# A nanobody against a Clostridium LpdD-like protein

The starting design is a 121-residue nanobody that rests its CDR2 and framework against a helix of its target and reaches neighbouring loops with CDR3. That target is an LpdD-like chaperone-like domain-containing protein from Clostridium.

Target sequence: MIKIERCYKNINIKLEAIFVGDDLCAVVTGGDKPHVGAISVYSKEEGIKTISLKNHKDYIIGEIFINSIKDSFNGNISVSCGIHIDNISKEQIEDIYECCNKIFQESKVELYKVTTNLNEVEK

Starting nanobody: EVQLVESGGGLVKPGGSLRLSCAASGFTFSSHPMAWFRQAPGKEREFVSAIEPNGDTFYVDSVKGRFTISRDNAKNSLYLQMNSLRAEDTAVYYCAATYKSEYRRLLGYYWGQGTLVTVSS

Structure prediction before any mutation:
Amino acid sequence: MIKIERCYKNINIKLEAIFVGDDLCAVVTGGDKPHVGAISVYSKEEGIKTISLKNHKDYIIGEIFINSIKDSFNGNISVSCGIHIDNISKEQIEDIYECCNKIFQESKVELYKVTTNLNEVEK
Amino acid sequence: EVQLVESGGGLVKPGGSLRLSCAASGFTFSSHPMAWFRQAPGKEREFVSAIEPNGDTFYVDSVKGRFTISRDNAKNSLYLQMNSLRAEDTAVYYCAATYKSEYRRLLGYYWGQGTLVTVSS
């Protein structure tokens, strides 16, 4: 299980992710009223498919997450995103992206910590 | 056959520097994420740093600002520059290449045999 929470300029954002077999299921939430704004799924064969609720650009964050890990993670990925701030400013939107990118880089460190194999030398 | 051969380990005083190298063969080096792990006596192997084909780098917090991972795709080589070494950095350091299995979606690693780094006053 991956849990990363960061507070940046009074904006709190949390990533939680679990392995579902070899696949990854993630939730990204934050702001004043966390919610579900968009859901994205990814597979190598189908690419990214997103269902989003209007008026929020939560899907951008979810697709950034998928694109950050898909080339170094072979499993299917799902992500639910919901970050809400009443009367959000342009500066706060940029701060959200900056915080999310930092969290997503940290999630990659957690994925690299997972080791499953040792070398075997056959004779 | 995947082979990873580390070199550059040795004995160094605290505050000193070492540069580790890893020569890779048996796979398309430029297309694989590469990593360094280490194992201190009596401890489990732990992640140190990774570098992706696009050049992005990742570090465990305890080495940030002191260690620098790099790669040379023309030479099929991975490097770890270790500065400001501490006694706690004493370990066998392992070069690792990512492995994508057709039977598993989680990444695995091929490992080298390791190179010993001892930081002692």

All structures and outcomes here come from computation, not experiment. Numbering is sequential along each chain, not an antibody scheme.

On the helix, target Tyr112 is surrounded by binder Pro33, Phe47, Ala50 and Phe58, while binder Glu52 forms a salt bridge with target Lys108. In CDR3, Arg105 and Leu106 meet the target loops around Asp22 and Asn74. Binder Tyr109 to Trp111 follow the target's tail, which leaves the helix at Thr115. Each candidate makes swaps in the parent sequence, the best nanobody so far.

## The helix face and the adjoining loops

Does Phe58Leu + Leu106Gly + Tyr109Ala affect how the nanobody binds?

Result: It seems to, as predicted binding weakens, and the parent sequence stays. In CDR2, Leu58 keeps target Lys108 and Tyr112 but loses Gln105 and Val109. Gly106 gives up leucine's packing on target Phe19, Asp22 and Phe73, and Ala109 trades target Tyr112 and Thr115 for Thr116. The pose shifts. Lost packing is a plausible cause, though no single swap can be blamed.

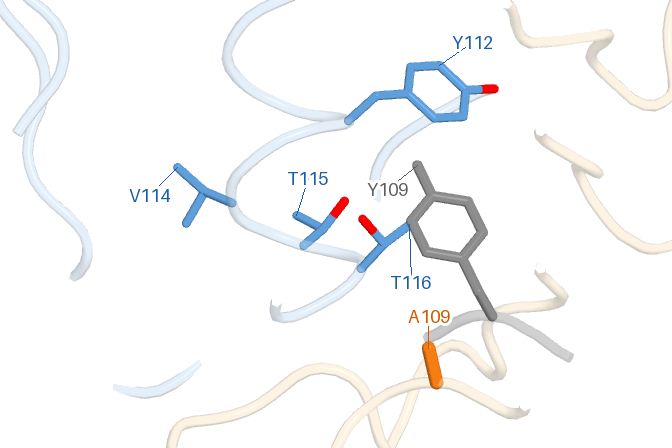
Tyr109Ala, with the old side chain gray, the new one orange, and target Tyr112, Thr115 and Thr116 blue. The close-ups each come from a single predicted structure, whose polar contacts are dashed; the text goes by what most predictions agree on, which may be fewer bonds.

Does Tyr109Ala alone reduce affinity?

Result: No, predicted affinity seems steady, and the swap is not kept. Tyrosine's hydrogen bond to the backbone of target Tyr112 and its packing on Thr115 give way to backbone pairing with target Thr116 and Leu118. Main-chain bonds need no large side chain, and here they may repay the loss of the ring.

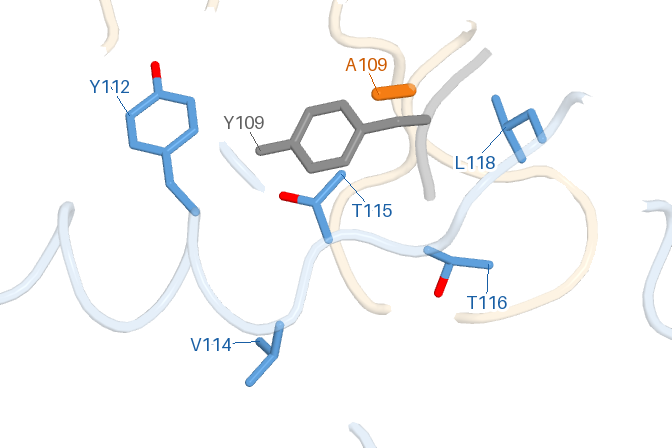
Tyr109Ala beside target Tyr112, Thr115, Thr116 and Leu118.

We need a binder at least as good as the parent sequence. Does Asp56Asn + Phe58Leu + Leu106Gly clear that bar?

Result: Yes, it is predicted to surpass it, and becomes the parent sequence. In CDR2, Asp56 has no steady partner, whereas the amide of Asn56 hydrogen-bonds to target Gln105. Leu58 covers the same helix residues as phenylalanine. Gly106 exchanges side-chain packing for backbone hydrogen bonds with target Asn74. In the shifted pose, binder Thr57 also bonds to target Gln105, while binder Glu52 loses its bond to target Tyr112. The new polar contacts may explain the gain, but the swaps share the credit.

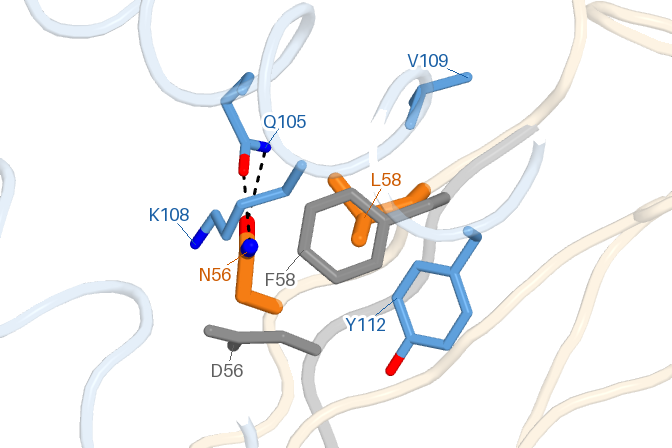
Phe58Leu and Asp56Asn against target Gln105, Lys108, Val109 and Tyr112.

Weaker or stronger: the binder with Ala50Tyr?

Result: Far weaker in the prediction, so Ala50 stays. This CDR2 methyl group sits against target Tyr112, and with tyrosine in its place the nanobody cannot be positioned reliably. The likely reading is that another ring has no room there.

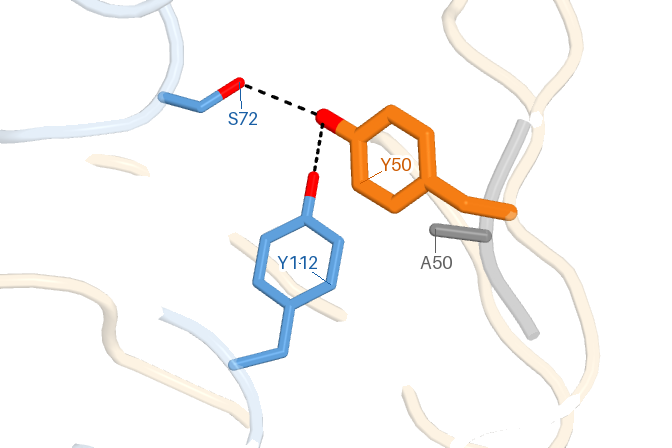
Ala50Tyr with target Ser72 and Tyr112.

After Tyr109Pro, does the binder attach better than before?

Result: No, it is predicted to attach much less well, and we drop it. The parent's Tyr109 leans on target Tyr112 and hydrogen-bonds to Thr115, which proline only grazes. The pose moves, and binder Leu107 loses target Thr115. Since alanine is tolerated at 109, proline's rigid backbone and missing amide hydrogen are likelier culprits than the lost aromatic ring.

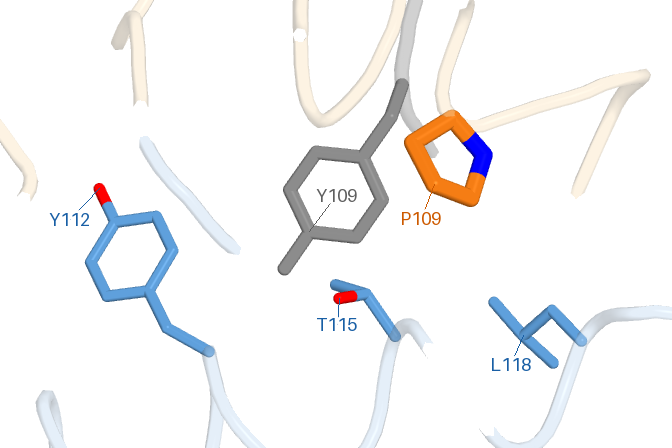
Tyr109Pro near target Tyr112, Thr115 and Leu118.

Can Asn56Asp + Leu58Ile + Arg105Phe be regarded as beneficial?

Result: No, it is computed to be highly detrimental and is discarded. The swaps remove the amide that bonds to target Gln105, alter the branching of a side chain lying on the helix, and take away the charge that pairs with target Asp23. Any of these could matter, and with no dependable pose we cannot inspect what replaces those contacts.

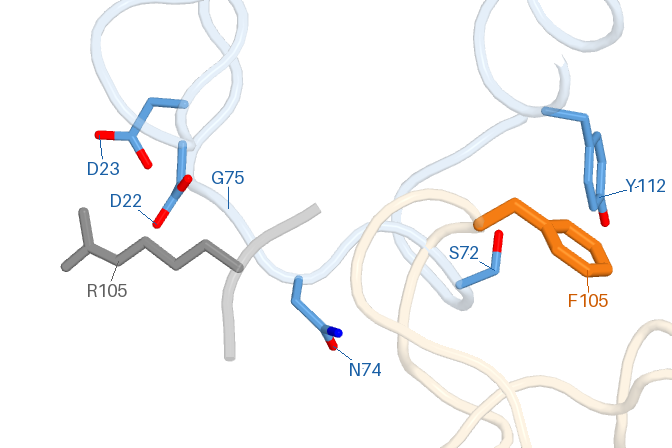
Arg105Phe laid onto the parent's pose, with target Asp22, Asp23, Asn74 and Gly75.

## CDR3 and its surroundings

Does Thr98Trp + Lys100Tyr + Tyr110Gln affect binding?

Result: It seems to: modelled binding weakens, and the parent sequence stands. Trp98 leaves threonine's partner, target Tyr112, for Ser72, Phe73 and Thr115. Tyr100 meets target Lys44 and Asn74 instead of Asp71, and position 110 has no steady contact either way. The larger rings may push the nanobody aside, since binder Thr57, Val60 and Leu107 lose contacts as the pose shifts.

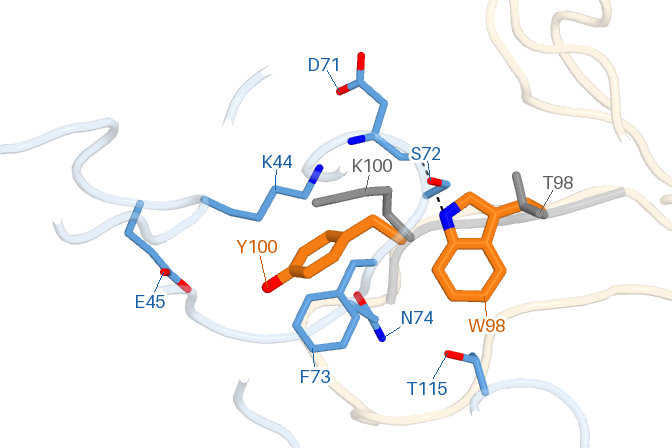
Lys100Tyr and Thr98Trp among target Lys44, Asp71, Ser72, Phe73, Asn74 and Thr115.

Does Ala50Tyr + Arg104Trp + Arg105Tyr reduce affinity?

Result: Yes, predicted affinity falls sharply, and nothing is kept. In the parent, Arg104 contacts target Asn74 and Asn119, and Arg105 pairs with target Asp23. The candidate finds no trustworthy pose. Ala50Tyr does that by itself, so we learn little about the arginines.

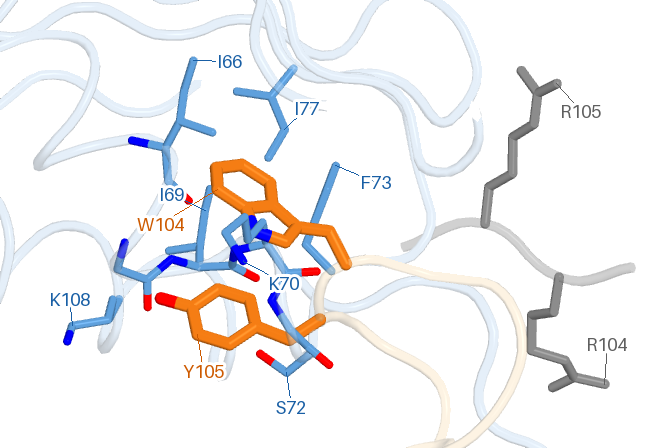
Arg104Trp and Arg105Tyr laid onto the parent's pose, with target Lys70, Asp71, Ser72 and Phe73.

Is Tyr103Gly + Gly106Leu + Tyr109Phe at least as good as the parent sequence?

Result: Yes, it is predicted to match it, though it does not replace it. Leu106 gives up the backbone bonds to target Asn74 and nestles against Phe19, Asp22, Phe73, Thr115 and Leu118. Phe109 still packs but lacks the hydroxyl to bond with target Thr115. Gly103, replacing an unengaged tyrosine, brushes target Asp22. Gains and losses appear to cancel.

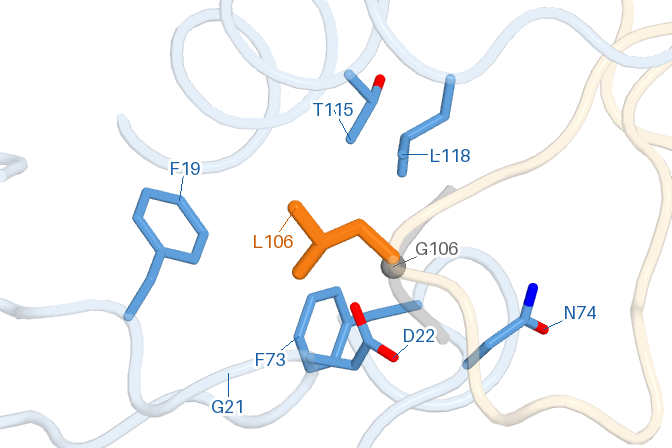
Gly106Leu among target Phe19, Asp22, Phe73, Asn74, Thr115 and Leu118.

Weaker or stronger: the binder with Gly106Ala?

Result: Neither, by prediction, and glycine remains. Alanine rests against target Asp22 in place of glycine's backbone bonds to Asn74. In this parent, a little packing seems a fair exchange for those bonds.

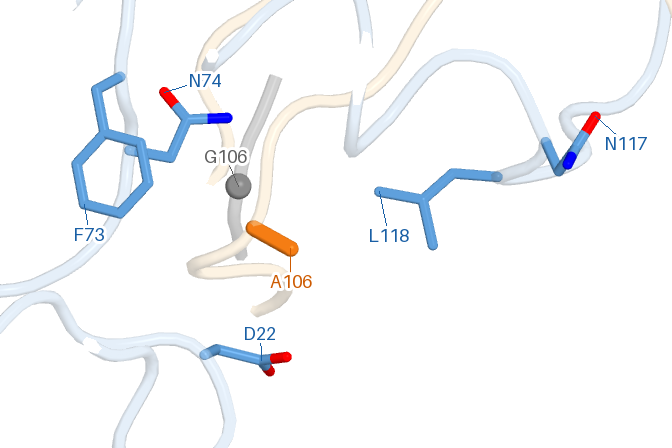
Gly106Ala near target Asp22, Phe73 and Asn74.

## Around target Tyr112

After Leu58Phe + Thr98Val + Tyr109Phe, does the binder attach better?

Result: No, it is expected to attach less well, and is set aside. Phe58 loses target Tyr112, Val98 only skims that ring where threonine packs against it, and Phe109 cannot bond through its side chain to target Thr115. Binder Asn56 and Thr57 also lose their bonds to target Gln105. The bulkier residue at 58 may unsettle its neighbours, but this candidate does not isolate it.

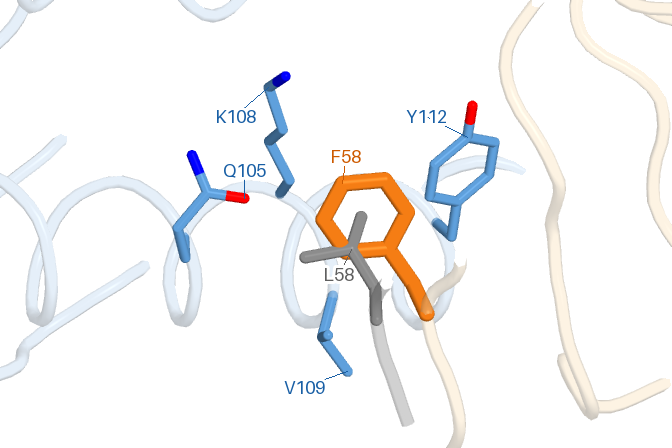
Leu58Phe against target Gln105, Lys108, Val109 and Tyr112.

Can Thr98Ser + Tyr99Asn + Tyr109Asn be called beneficial?

Result: No, it is computed to be inconsequential, so the parent sequence holds. Positions 98 and 109 both stop packing on target Tyr112, and Asn109 lies only loosely along the tail. Position 99 goes from faint contact with target Asn74 to a backbone hydrogen bond, which may compensate.

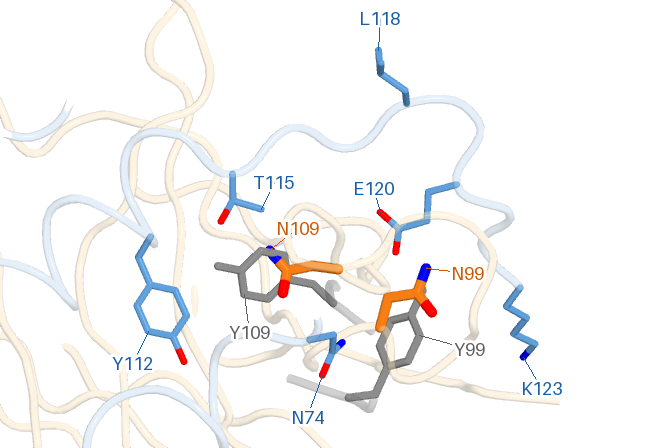
Tyr109Asn and Tyr99Asn with target Asn74, Tyr112, Thr115 and Glu120.

## CDR3 between the target's loops and tail

Does Tyr103Gly alone affect binding?

Result: It seems to: predicted binding improves, and this is the new parent sequence. Neither residue at 103 has a steady target contact, so direct contacts do not explain it. Glycine's flexibility may let CDR3 settle differently: binder Leu107 gains target Phe19 and Asp22, while binder Arg105 stops packing on the latter. Framework Arg45 also gains a bond to target Asn117. In the earlier combination, Gly106Leu + Tyr109Phe apparently offsets this benefit.

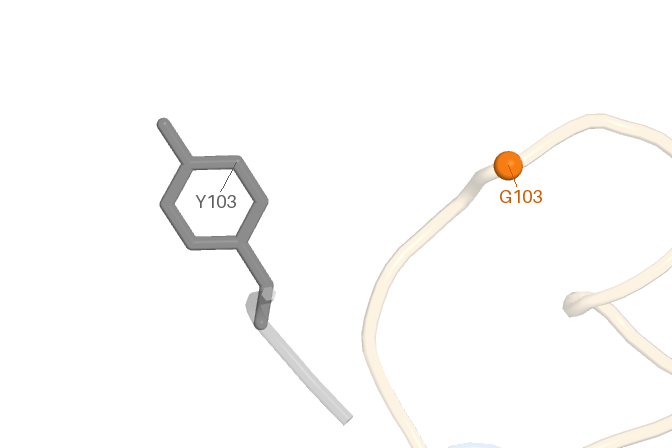
Tyr103Gly, with the old binder laid onto the new pose and no target residue close enough to draw.

Does Thr98Val + Gly108Ser + Tyr109Ala reduce affinity?

Result: No, predicted affinity increases, and all three swaps enter the parent sequence. Val98 packs against target Tyr112, where threonine only grazes Ser72. Ser108 brings a hydroxyl to a nearly idle position, hydrogen-bonding to target Asn74 and Thr116 and touching Leu118. Ala109 trades tyrosine's contacts for backbone pairing with target Thr116 and Leu118. The pose shifts, bringing binder Ala35 onto target Tyr112.

Recall that Tyr109Ala alone is neutral in the starting design, and Thr98Val appears in a losing candidate. Their value probably depends on the surrounding sequence.

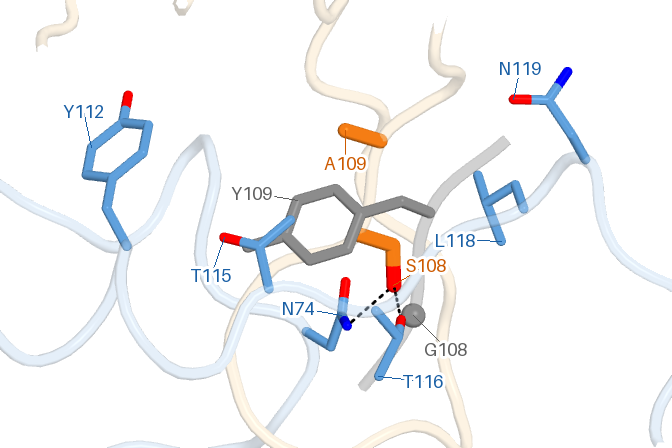
Tyr109Ala and Gly108Ser with target Asn74, Tyr112, Thr116 and Leu118.

Does Arg104Gly + Arg105Lys + Ala109Asn clear the bar set by this parent?

Result: No, it is predicted to fall far short, and is dropped. Arg104 holds target Asn74 and Leu118, Arg105 holds target Phe19, Gly21 and Asp22, and Ala109 pairs with the tail. Each replacement makes only glancing contact. Lysine preserves the positive charge at 105, but that does not rescue a loop that seems to loosen along its length.

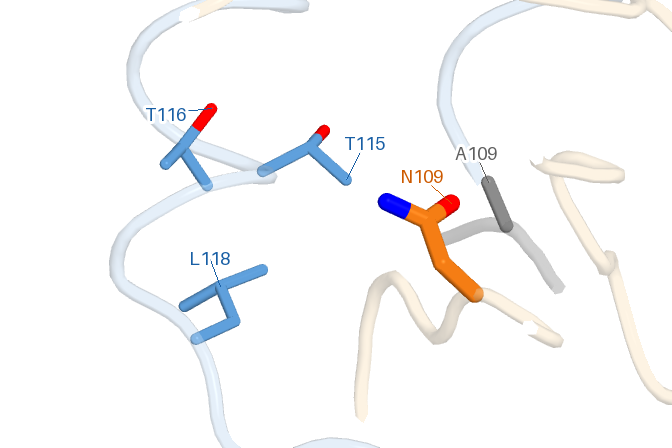
Ala109Asn beside target Thr115, Thr116 and Leu118.

Weaker or stronger: the binder with Tyr110Lys?

Result: Weaker in the model, so Tyr110 stays. Lysine keeps target Leu118, loses Asn119 and gains a salt bridge with Glu122. Meanwhile binder Leu107 and Ser108 each lose a hydrogen bond to target Thr116. A salt bridge near a chain end is often exposed to water, and this one may be worth less than the contacts it costs.

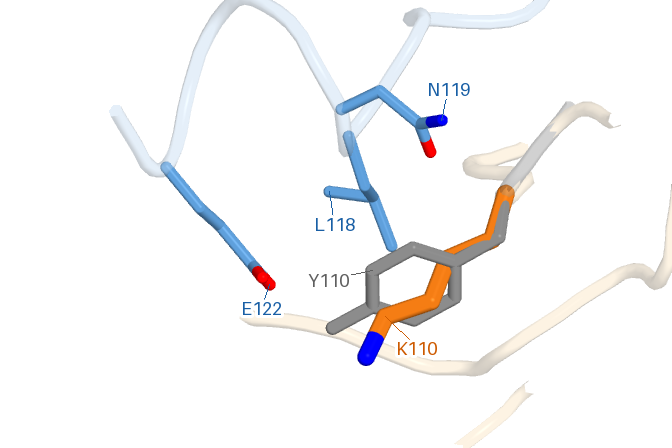
Tyr110Lys with target Leu118, Asn119 and Glu122.

After Gly106Phe, does the binder attach better than before?

Result: No, it is predicted to attach far less well, and glycine is retained. The ring finds hydrophobic partners in target Phe19 and Val114, but the backbone bonds to target Asn74 vanish, as does binder Ser108's bond to that residue. Binder Ala35 and Arg45 lose contacts too. A bulky ring seems incompatible with this arrangement of CDR3.

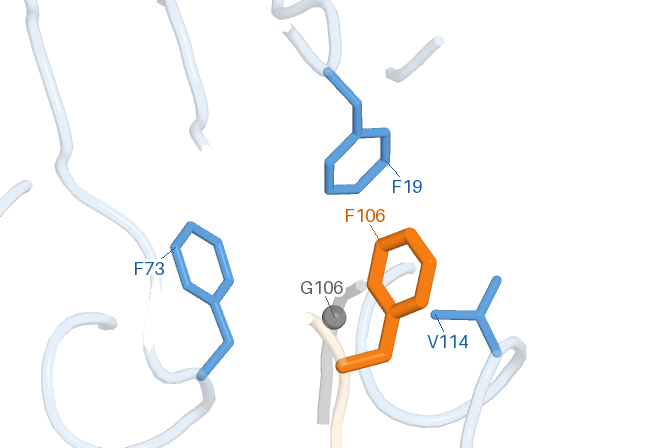
Gly106Phe near target Phe19, Phe73 and Val114.

Can Gly103Arg + Gly106Leu + Ala109Tyr be regarded as beneficial?

Result: No, it is computed to be strongly detrimental, and the parent sequence stands. Arg103 finds no steady partner. Leu106 packs on target Phe19, Phe73, Thr115 and Leu118, keeping a bond to Asn74 but losing the main-chain pairing. Tyr109 returns to target Tyr112 and Thr115 at the expense of backbone bonds along the tail. Leu106 and Tyr109 are both starting residues, which suggests that what suits one pose need not suit another.

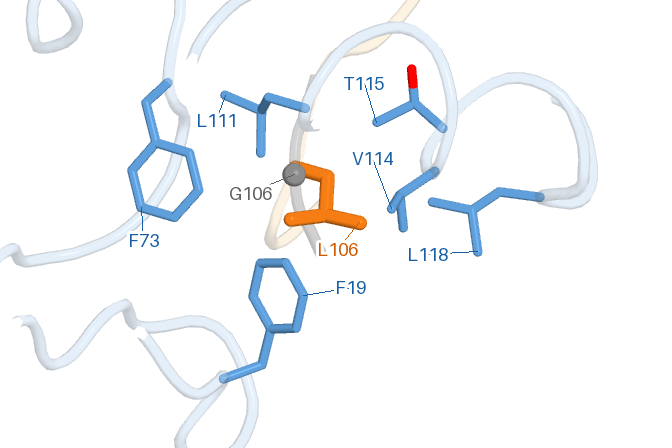
Gly106Leu among target Phe19, Phe73, Thr115 and Leu118.

## The whole interface

The best design carries Asp56Asn + Phe58Leu + Thr98Val + Tyr103Gly + Leu106Gly + Gly108Ser + Tyr109Ala. It is predicted to bind far better than the start, with a confidently modelled interface.

Final nanobody: EVQLVESGGGLVKPGGSLRLSCAASGFTFSSHPMAWFRQAPGKEREFVSAIEPNGNTLYVDSVKGRFTISRDNAKNSLYLQMNSLRAEDTAVYYCAAVYKSEGRRGLSAYWGQGTLVTVSS

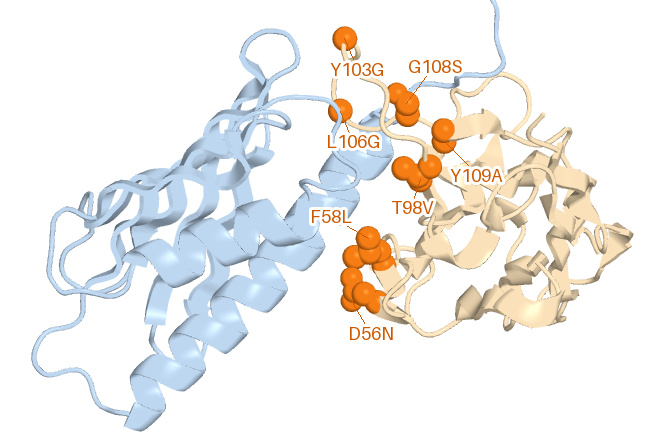
The final complex, with the target pale blue, the binder pale orange and side chains that differ from the start as orange spheres.

What, then, does this target want? On its helix, the predictions favor a close fit around target Tyr112, supplied by binder Ala35, Phe47, Ala50, Leu58 and Val98. Polar partners flank that patch: binder Glu52 for target Lys108, and binder Asn56 for target Gln105.

In CDR3, they favor small residues that leave the backbone free to bond with target Asn74, Thr116 and Leu118: glycine at 106, serine at 108 and alanine at 109. Arg104, Arg105, Leu107 and Tyr110 provide the surrounding packing. Glycine is also favored at 103, the only retained swap shown to help alone.

The predictions argue against tyrosine at 50, phenylalanine at 106, proline at 109 and lysine at 110. Replacing Arg105 looks risky, though it is only tested alongside other swaps. Once CDR3 is hydrogen-bonded to both target Asn74 and the tail, they favor preserving that network over adding a new ring or salt bridge.